# Fitting a nanobody to a DUF317 domain-containing protein

A loop lysine stands out in an otherwise largely hydrophobic site on the target, a DUF317 domain-containing protein from Nonomuraea glycinis. Beside that loop lie a strand and the C-terminal helix, and a nanobody (VHH) is modelled across them. All structures here are computed, and each effect on binding reflects a prediction model's assessment of the interface rather than a measurement.

Target sequence: MHRRRWDAQARAEAAWLDGEYQDWTIMYGPYSRQFYALATWSAPKPVIVSAATVEELEEQLSWLGLAAA

Starting nanobody: QVQLQESGGGLVQAGGSLRLSCAASGSSFIILSVDWDRQAPGKQRELVATIQVFGLTTYADSVKGRFTISRDNAKNTVYLQMNSLKPEDTAVYYCNAYVLRGGRGQDDYWGQGTQVTVSS

In silico complex, binder last:
Amino acid sequence: MHRRRWDAQARAEAAWLDGEYQDWTIMYGPYSRQFYALATWSAPKPVIVSAATVEELEEQLSWLGLAAA
Amino acid sequence: QVQLQESGGGLVQAGGSLRLSCAASGSSFIILSVDWDRQAPGKQRELVATIQVFGLTTYADSVKGRFTISRDNAKNTVYLQMNSLKPEDTAVYYCNAYVLRGGRGQDDYWGQGTQVTVSS
């Protein structure tokens, strides 16, 4: 069984996405093994999205972006 | 406009259970998050639980393991299941919905509050 260092990969993916989205702060939680997006536009109320994969996270963000337009 | 209607409060013995409901109605809205707050006489308002648009939940330490927040998107209703109730849970419980209205931005709405009284 090969052990993977997907925490490092996941953190790198989150950092990449954080640079791509102006309206979200994106991070990876290593204990939960989840990606998180925190809305930069939702103060003072937090709006937080989480997903196990980048693909799922991006689908959720896309849906919210269309709903906000 | 969005309107919130709370229900499910009442008098219950210690160790008992109640389920609070917060039903949202209106046109062209998406609930981004719902908070349940509570306020006992002479005390500051306390955040009890939060549920986010896609289901992420958080809880106050004082209620973890006893309370469960959930949402039914088909009914636009958020629930707070309160188990193992204690006298210190006695308070007025308020739901607060942070809502996205298509093309109009974000706004928040409050319910009128529902009394929960836990007798020893």

Numbering is sequential along each chain, not an antibody scheme, and residues belong to the nanobody unless marked as the target's.

At the start, target K45 forms a salt bridge with D35 and a hydrogen bond with N96, while Y98 lies against it. In CDR2, Q52 hydrogen-bonds to the target backbone, and F54 sits against strand and helix. Each mutant is built from and compared with the current lead, initially this design.

## 1. Q52->E and G105->P

This pair is predicted to be strongly deleterious, with no reliable pose. Q52 hydrogen-bonds to the backbone of target P46 and I48, and glutamate lacks its amide donor. G105 in CDR3 has no stable contact, but proline could distort the loop.

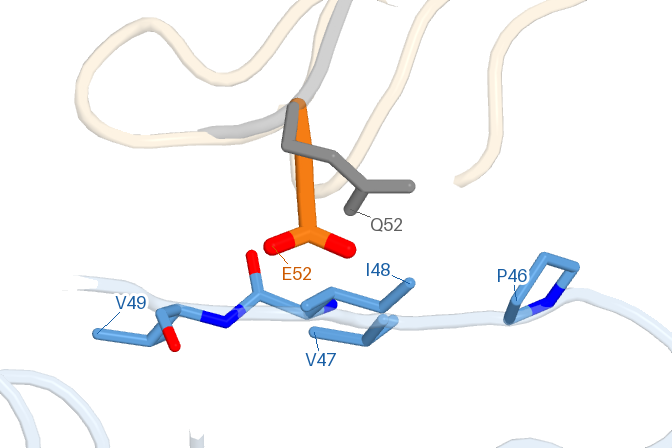
Q52->E overlaid on the lead's pose near target P46 to V49, with the old side chain gray, the new orange and the target blue. Dashes in these pictures mark polar contacts in a single prediction; a bond that most other predictions lack is treated as absent in the text.

## 2. Q52->R and F54->M

Predicted binding is much weaker with these CDR2 replacements, and placement becomes uncertain. Arginine may be too long for glutamine's backbone bonds, while methionine lacks the flat ring that F54 sets against target V49, Q60, W63 and L64.

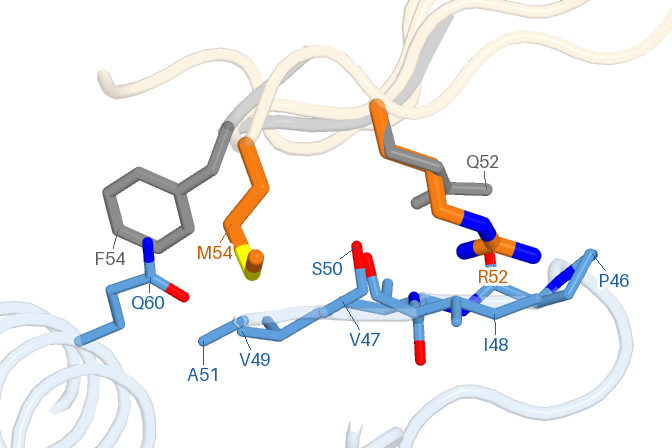
Q52->R and F54->M overlaid on the lead's pose near target P46 to A51 and Q60.

## 3. G102->R and Q106->K

This CDR3 mutant ranks far worse. In the lead, G102 grazes target A67 and Q106 rests on target W41. Both replacements add positive charge, but without a dependable new pose the contacts do not explain the loss.

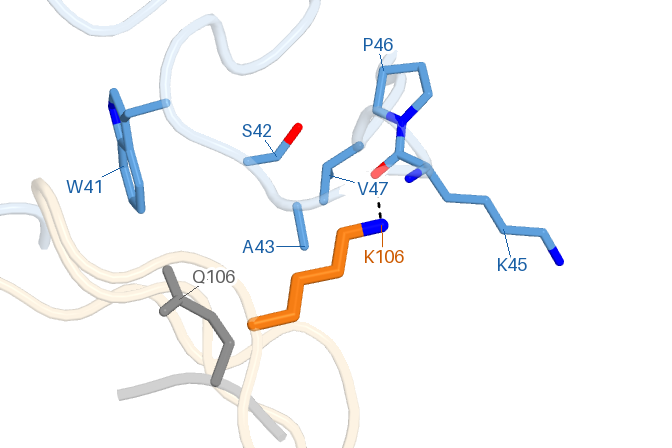
Q106->K with target W41, S42, A43 and K45.

## 4. L32->F and V53->I

Predicted affinity is far lower, and the model cannot place the mutant with confidence. L32 in CDR1 touches target W41 and V47, and V53 meets target L64. Both replacements stay hydrophobic but add bulk, so crowding is plausible.

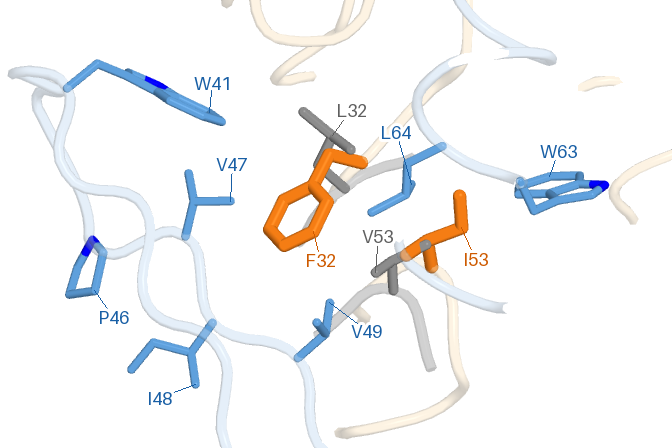
L32->F and V53->I with target W41, V47, W63 and L64.

## 5. I30->T and Q106->K

Together these sharply reduce predicted binding. I30 in CDR1 lies against target W63, and Q106 against target W41. The partner of each tryptophan changes, but no trustworthy pose emerges to show what goes amiss.

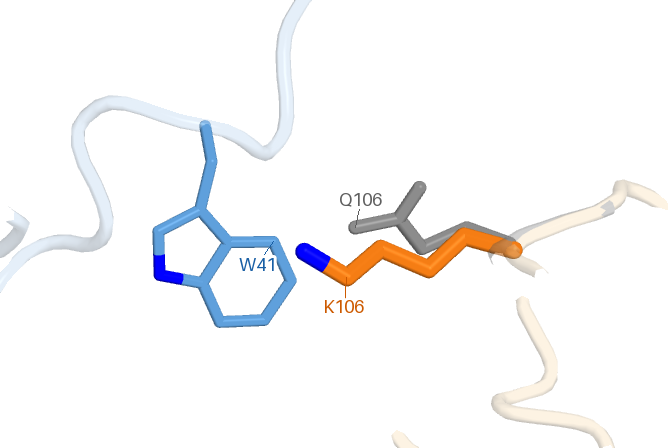
Q106->K overlaid on the lead's pose beside target W41.

## 6. F54->S and L100->M

The mutant ranks far worse, and its position is unresolved. Serine probably gives up most of the hydrophobic packing of F54. Methionine also changes the shape that L100, in CDR3, presents to target A67 and A68.

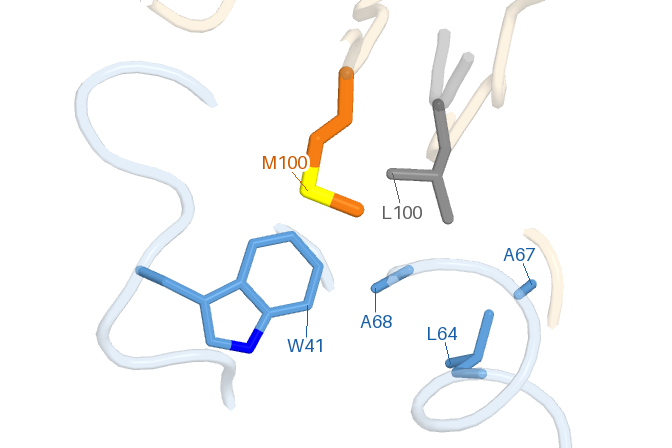
L100->M overlaid on the lead's pose near target W41, L64, A67 and A68.

## 7. S33->I, D35->G, V53->A and D108->Q

These replacements are predicted to be highly deleterious, leaving no convincing pose. Glycine removes the D35 salt bridge to target K45, and glutamine neutralizes D108 near the same lysine. Alanine offers less to target L64, while isoleucine adds bulk near target P46. Lost charge pairing is a likely contributor, though it is not isolated.

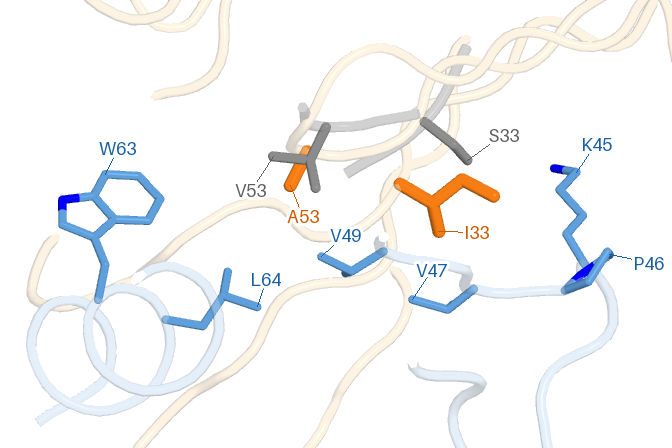
S33->I and V53->A with target K45, P46, V47 and L64.

## 8. G103->S and G105->S

Predicted binding is weaker. G103 brushes target A68 and A69, whereas serine brushes only A68, and position 105 remains without a stable contact. Target A67 loses L100 and gains I30 as a partner. Glycine permits backbone angles that serine disfavors, which may shift CDR3.

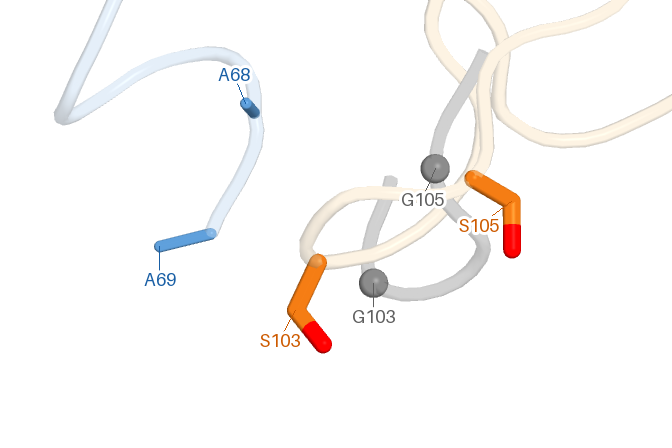
G103->S and G105->S with target A68 and A69.

## 9. L56->V and L100->I

Predicted affinity is much lower, and the docking is uncertain. L56 in CDR2 covers target I48, and L100 meets target A67 and A68. Both new side chains branch closer to the backbone and may not reproduce leucine's reach.

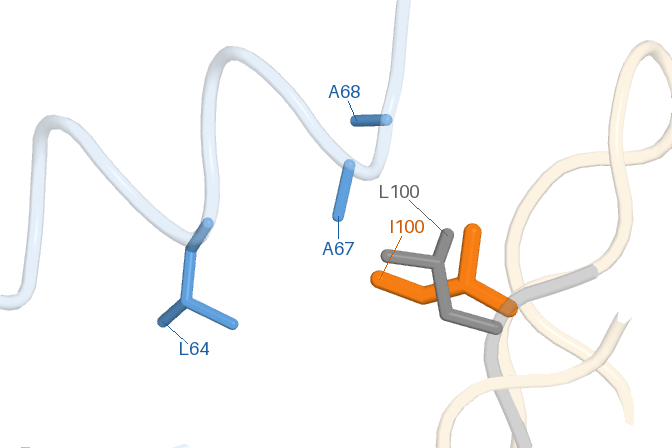
L100->I overlaid on the lead's pose near target L64, A67 and A68.

## 10. Q52->L, V53->M, Y98->E and L100->V

This combination ranks far worse and finds no secure pose. Leucine cannot make the side-chain hydrogen bonds of Q52, and glutamate removes the ring lying on target S42, K45 and V47. Positions 53 and 100 also change size beside the helix, so the causes cannot be separated.

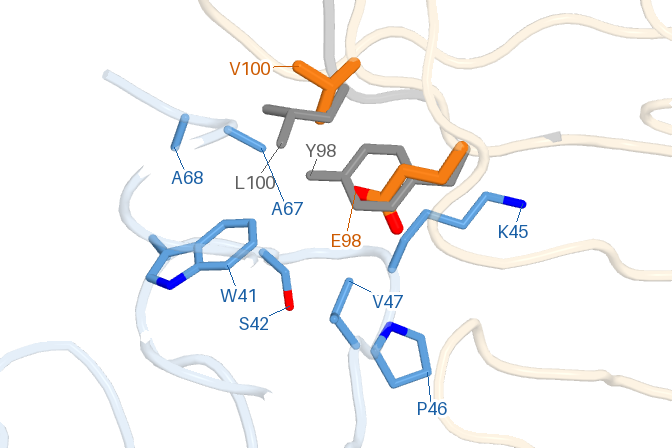
Y98->E and L100->V overlaid on the lead's pose near target S42, K45, V47, A67 and A68.

## 11. R101->F and G102->R

Predicted binding is improved, and this mutant becomes the current lead. R101 has no stable contact, while F101 lightly touches target A68. Where G102 only grazes target A67, R102 lies against target A69 and hydrogen-bonds to its backbone. This hold on the C-terminus may outweigh L100 losing target A67, although neither replacement is tested alone.

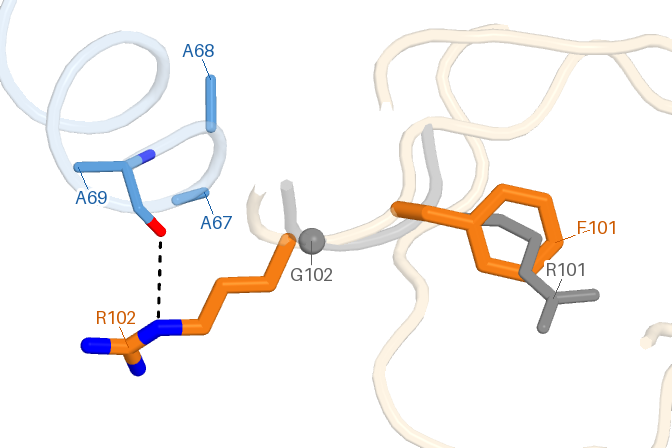
R101->F and G102->R with target A67, A68 and A69.

## 12. I30->T and Q106->K

On the new lead, this pair is again predicted to be strongly deleterious. The original residues touch target W63 and W41, respectively, but the mutant cannot be placed reliably, so the cause stays unclear.

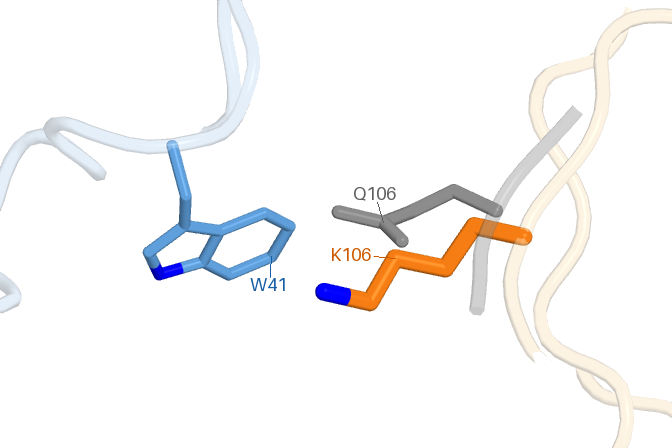
Q106->K superimposed on the lead's pose next to target W41.

## 13. S33->V and V34->A

These CDR1 replacements are predicted to be roughly neutral and are not kept. S33 skims target P46, whereas valine nestles against target K45 and V47. Position 34 has no lasting contact either way. D108 gains a salt bridge to target K45, and Y98 trades target S42 for P44. Added contacts need not improve the ranking.

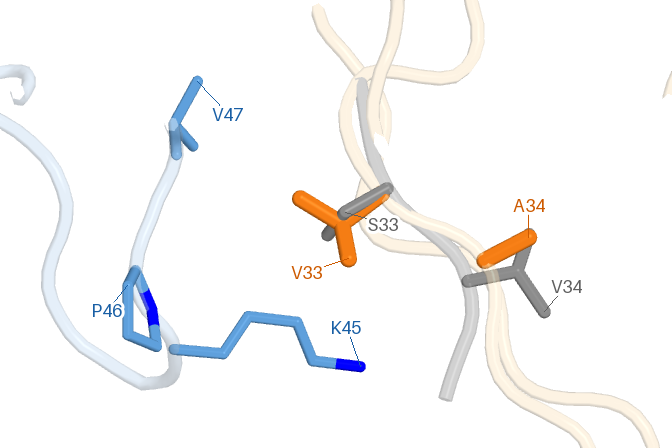
S33->V and V34->A with target K45, P46 and V47.

## 14. Q52->F and R102->K

Predicted binding is greatly reduced, with no credible pose. Phenylalanine cannot supply glutamine's hydrogen bonds, and lysine may not reach target A69 as arginine does. Every mutant replacing Q52 fares badly, suggesting that its amide matters, though each carries other changes.

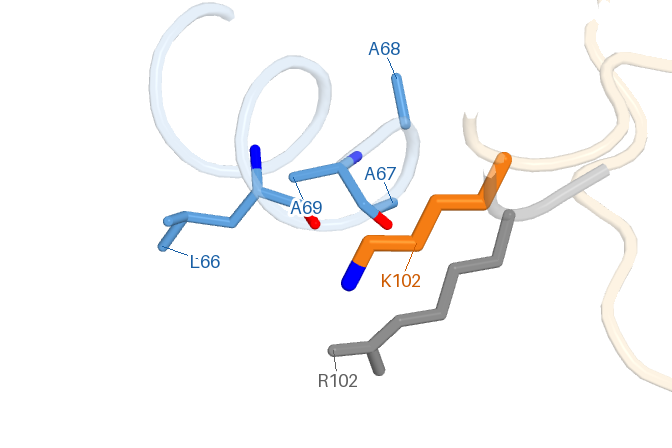
R102->K overlaid on the lead's pose near target L66 to A69.

## 15. S33->V and Q106->K

This pair is predicted to be beneficial and enters the current lead. Valine again replaces a glancing contact with packing against target K45 and V47, while K106 stays on target W41. D35 adds packing and N96 a backbone hydrogen bond with target K45, and Y98 hydrogen-bonds to target W41. L32 loses target W41 and V47, and Y98 loses target S42.

A closer fit around the target lysine may explain the gain. Both replacements appear earlier without benefit, so context seems to matter.

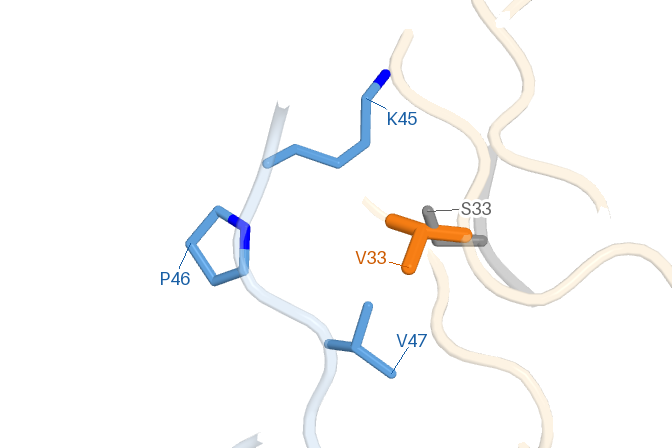
S33->V with target K45, P46 and V47.

## 16. R102->I and G103->R

Predicted binding is essentially unchanged, and the lead stands. In this lead, R102 only skims target L66 to A69, and isoleucine skims target A67. The backbone hydrogen bond from position 103 moves from target A68 to A67, and R103 leans on target A69. Similar contacts seem to be exchanged.

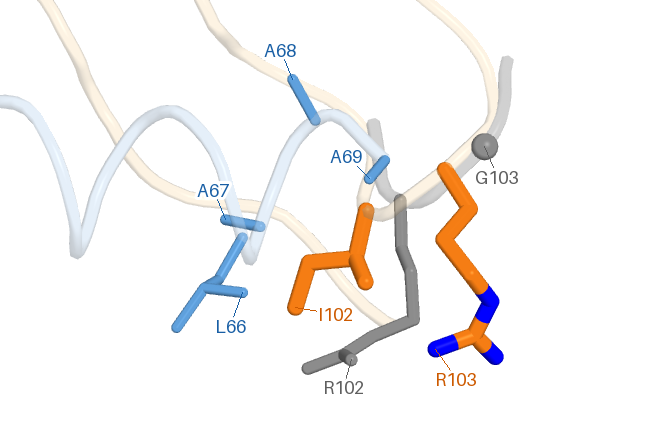
R102->I and G103->R with target L66 to A69.

## 17. V33->L, V53->M, F54->M and L100->K

Predicted affinity is far lower, and no pose is well supported. Longer side chains may crowd target K45 and V47 at position 33, and target L64 at position 53. The F54 ring is also lost, and a charge replaces the leucine beside target A67 and A68. Any of these could contribute.

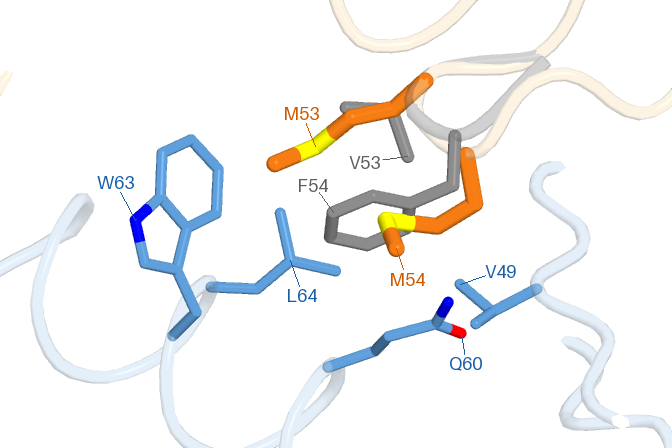
V53->M and F54->M overlaid on the lead's pose near target V49, Q60, W63 and L64.

## 18. F54->I and N96->R

The mutant ranks far worse and adopts a different pose. Position 54 leaves the patch around target W63 for target A8. N96 hydrogen-bonds to target K45, but arginine finds no steady partner. Disturbing both regions probably undermines the original arrangement.

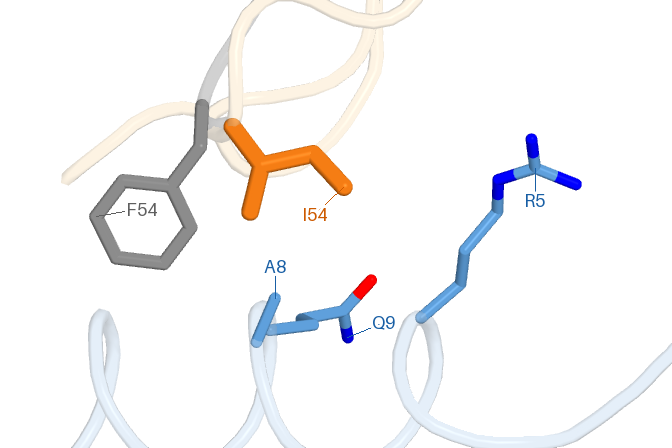
F54->I near target R5, A8 and Q9, with the lead overlaid on the mutant's pose.

## 19. I30->T, V34->A, R104->G and G105->S

Predicted binding is stronger, and all four replacements are kept. T30 retains isoleucine's contact with target W63, while positions 34 and 105 still lack stable contacts. Unlike R104, G104 engages the target, through a backbone-to-backbone hydrogen bond with A68. Target K45 gains a salt bridge with D108 and loses its backbone bond with N96.

Glycine may let CDR3 settle against the helix end, but its effect is not isolated. T30 and K106, so unfavorable together in mutants 5 and 12, coexist here for reasons the contacts do not reveal.

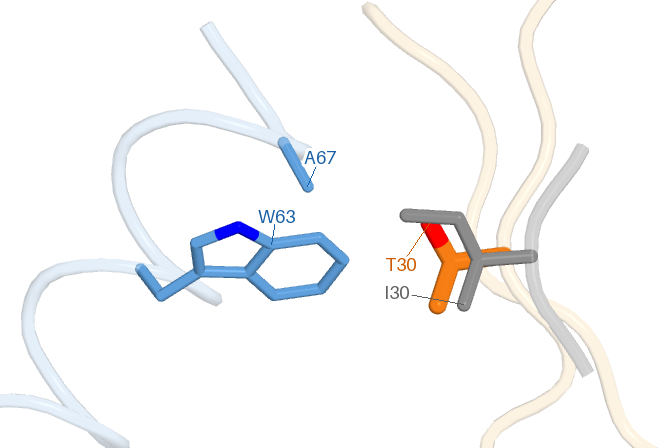
I30->T with target W63 and A67.

## What this target wants

Mutant 19 is the best design overall and ranks far better than the start. It carries I30->T, S33->V, V34->A, R101->F, G102->R, R104->G, G105->S and Q106->K.

Final nanobody: QVQLQESGGGLVQAGGSLRLSCAASGSSFTILVADWDRQAPGKQRELVATIQVFGLTTYADSVKGRFTISRDNAKNTVYLQMNSLKPEDTAVYYCNAYVLFRGGSKDDYWGQGTQVTVSS

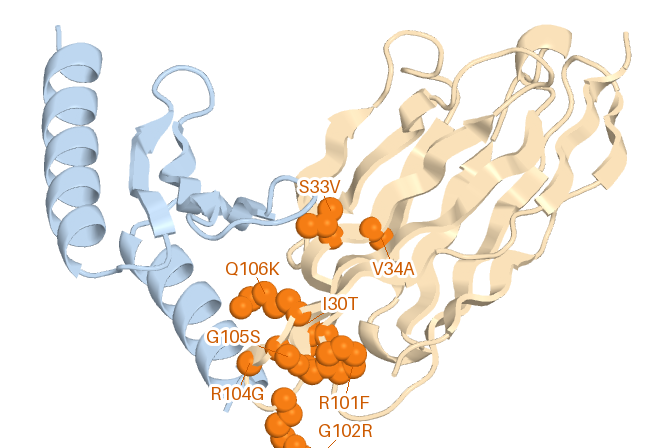
The final complex, with the target pale blue, the nanobody pale orange and side chains that differ from the start as orange spheres.

The predictions favor surrounding target K45 with acids at 35 and 108, an amide at 96, a compact valine at 33 and a tyrosine at 98 that also hydrogen-bonds to target W41. Along the strand, they favor Q52 for backbone hydrogen bonds and L56 over target I48. The helix suits aromatic F54, small hydrophobic V53 and leucine at 100, with glycines at 103 and 104 bonding to the target's terminal backbone. T30 and K106 can cover the target tryptophans, but only in some backgrounds.

The predictions argue against replacing Q52 or F54, removing the partners of target K45, or reshaping positions 53 and 100, even conservatively. Because every mutant combines replacements, these preferences remain inferences about individual positions.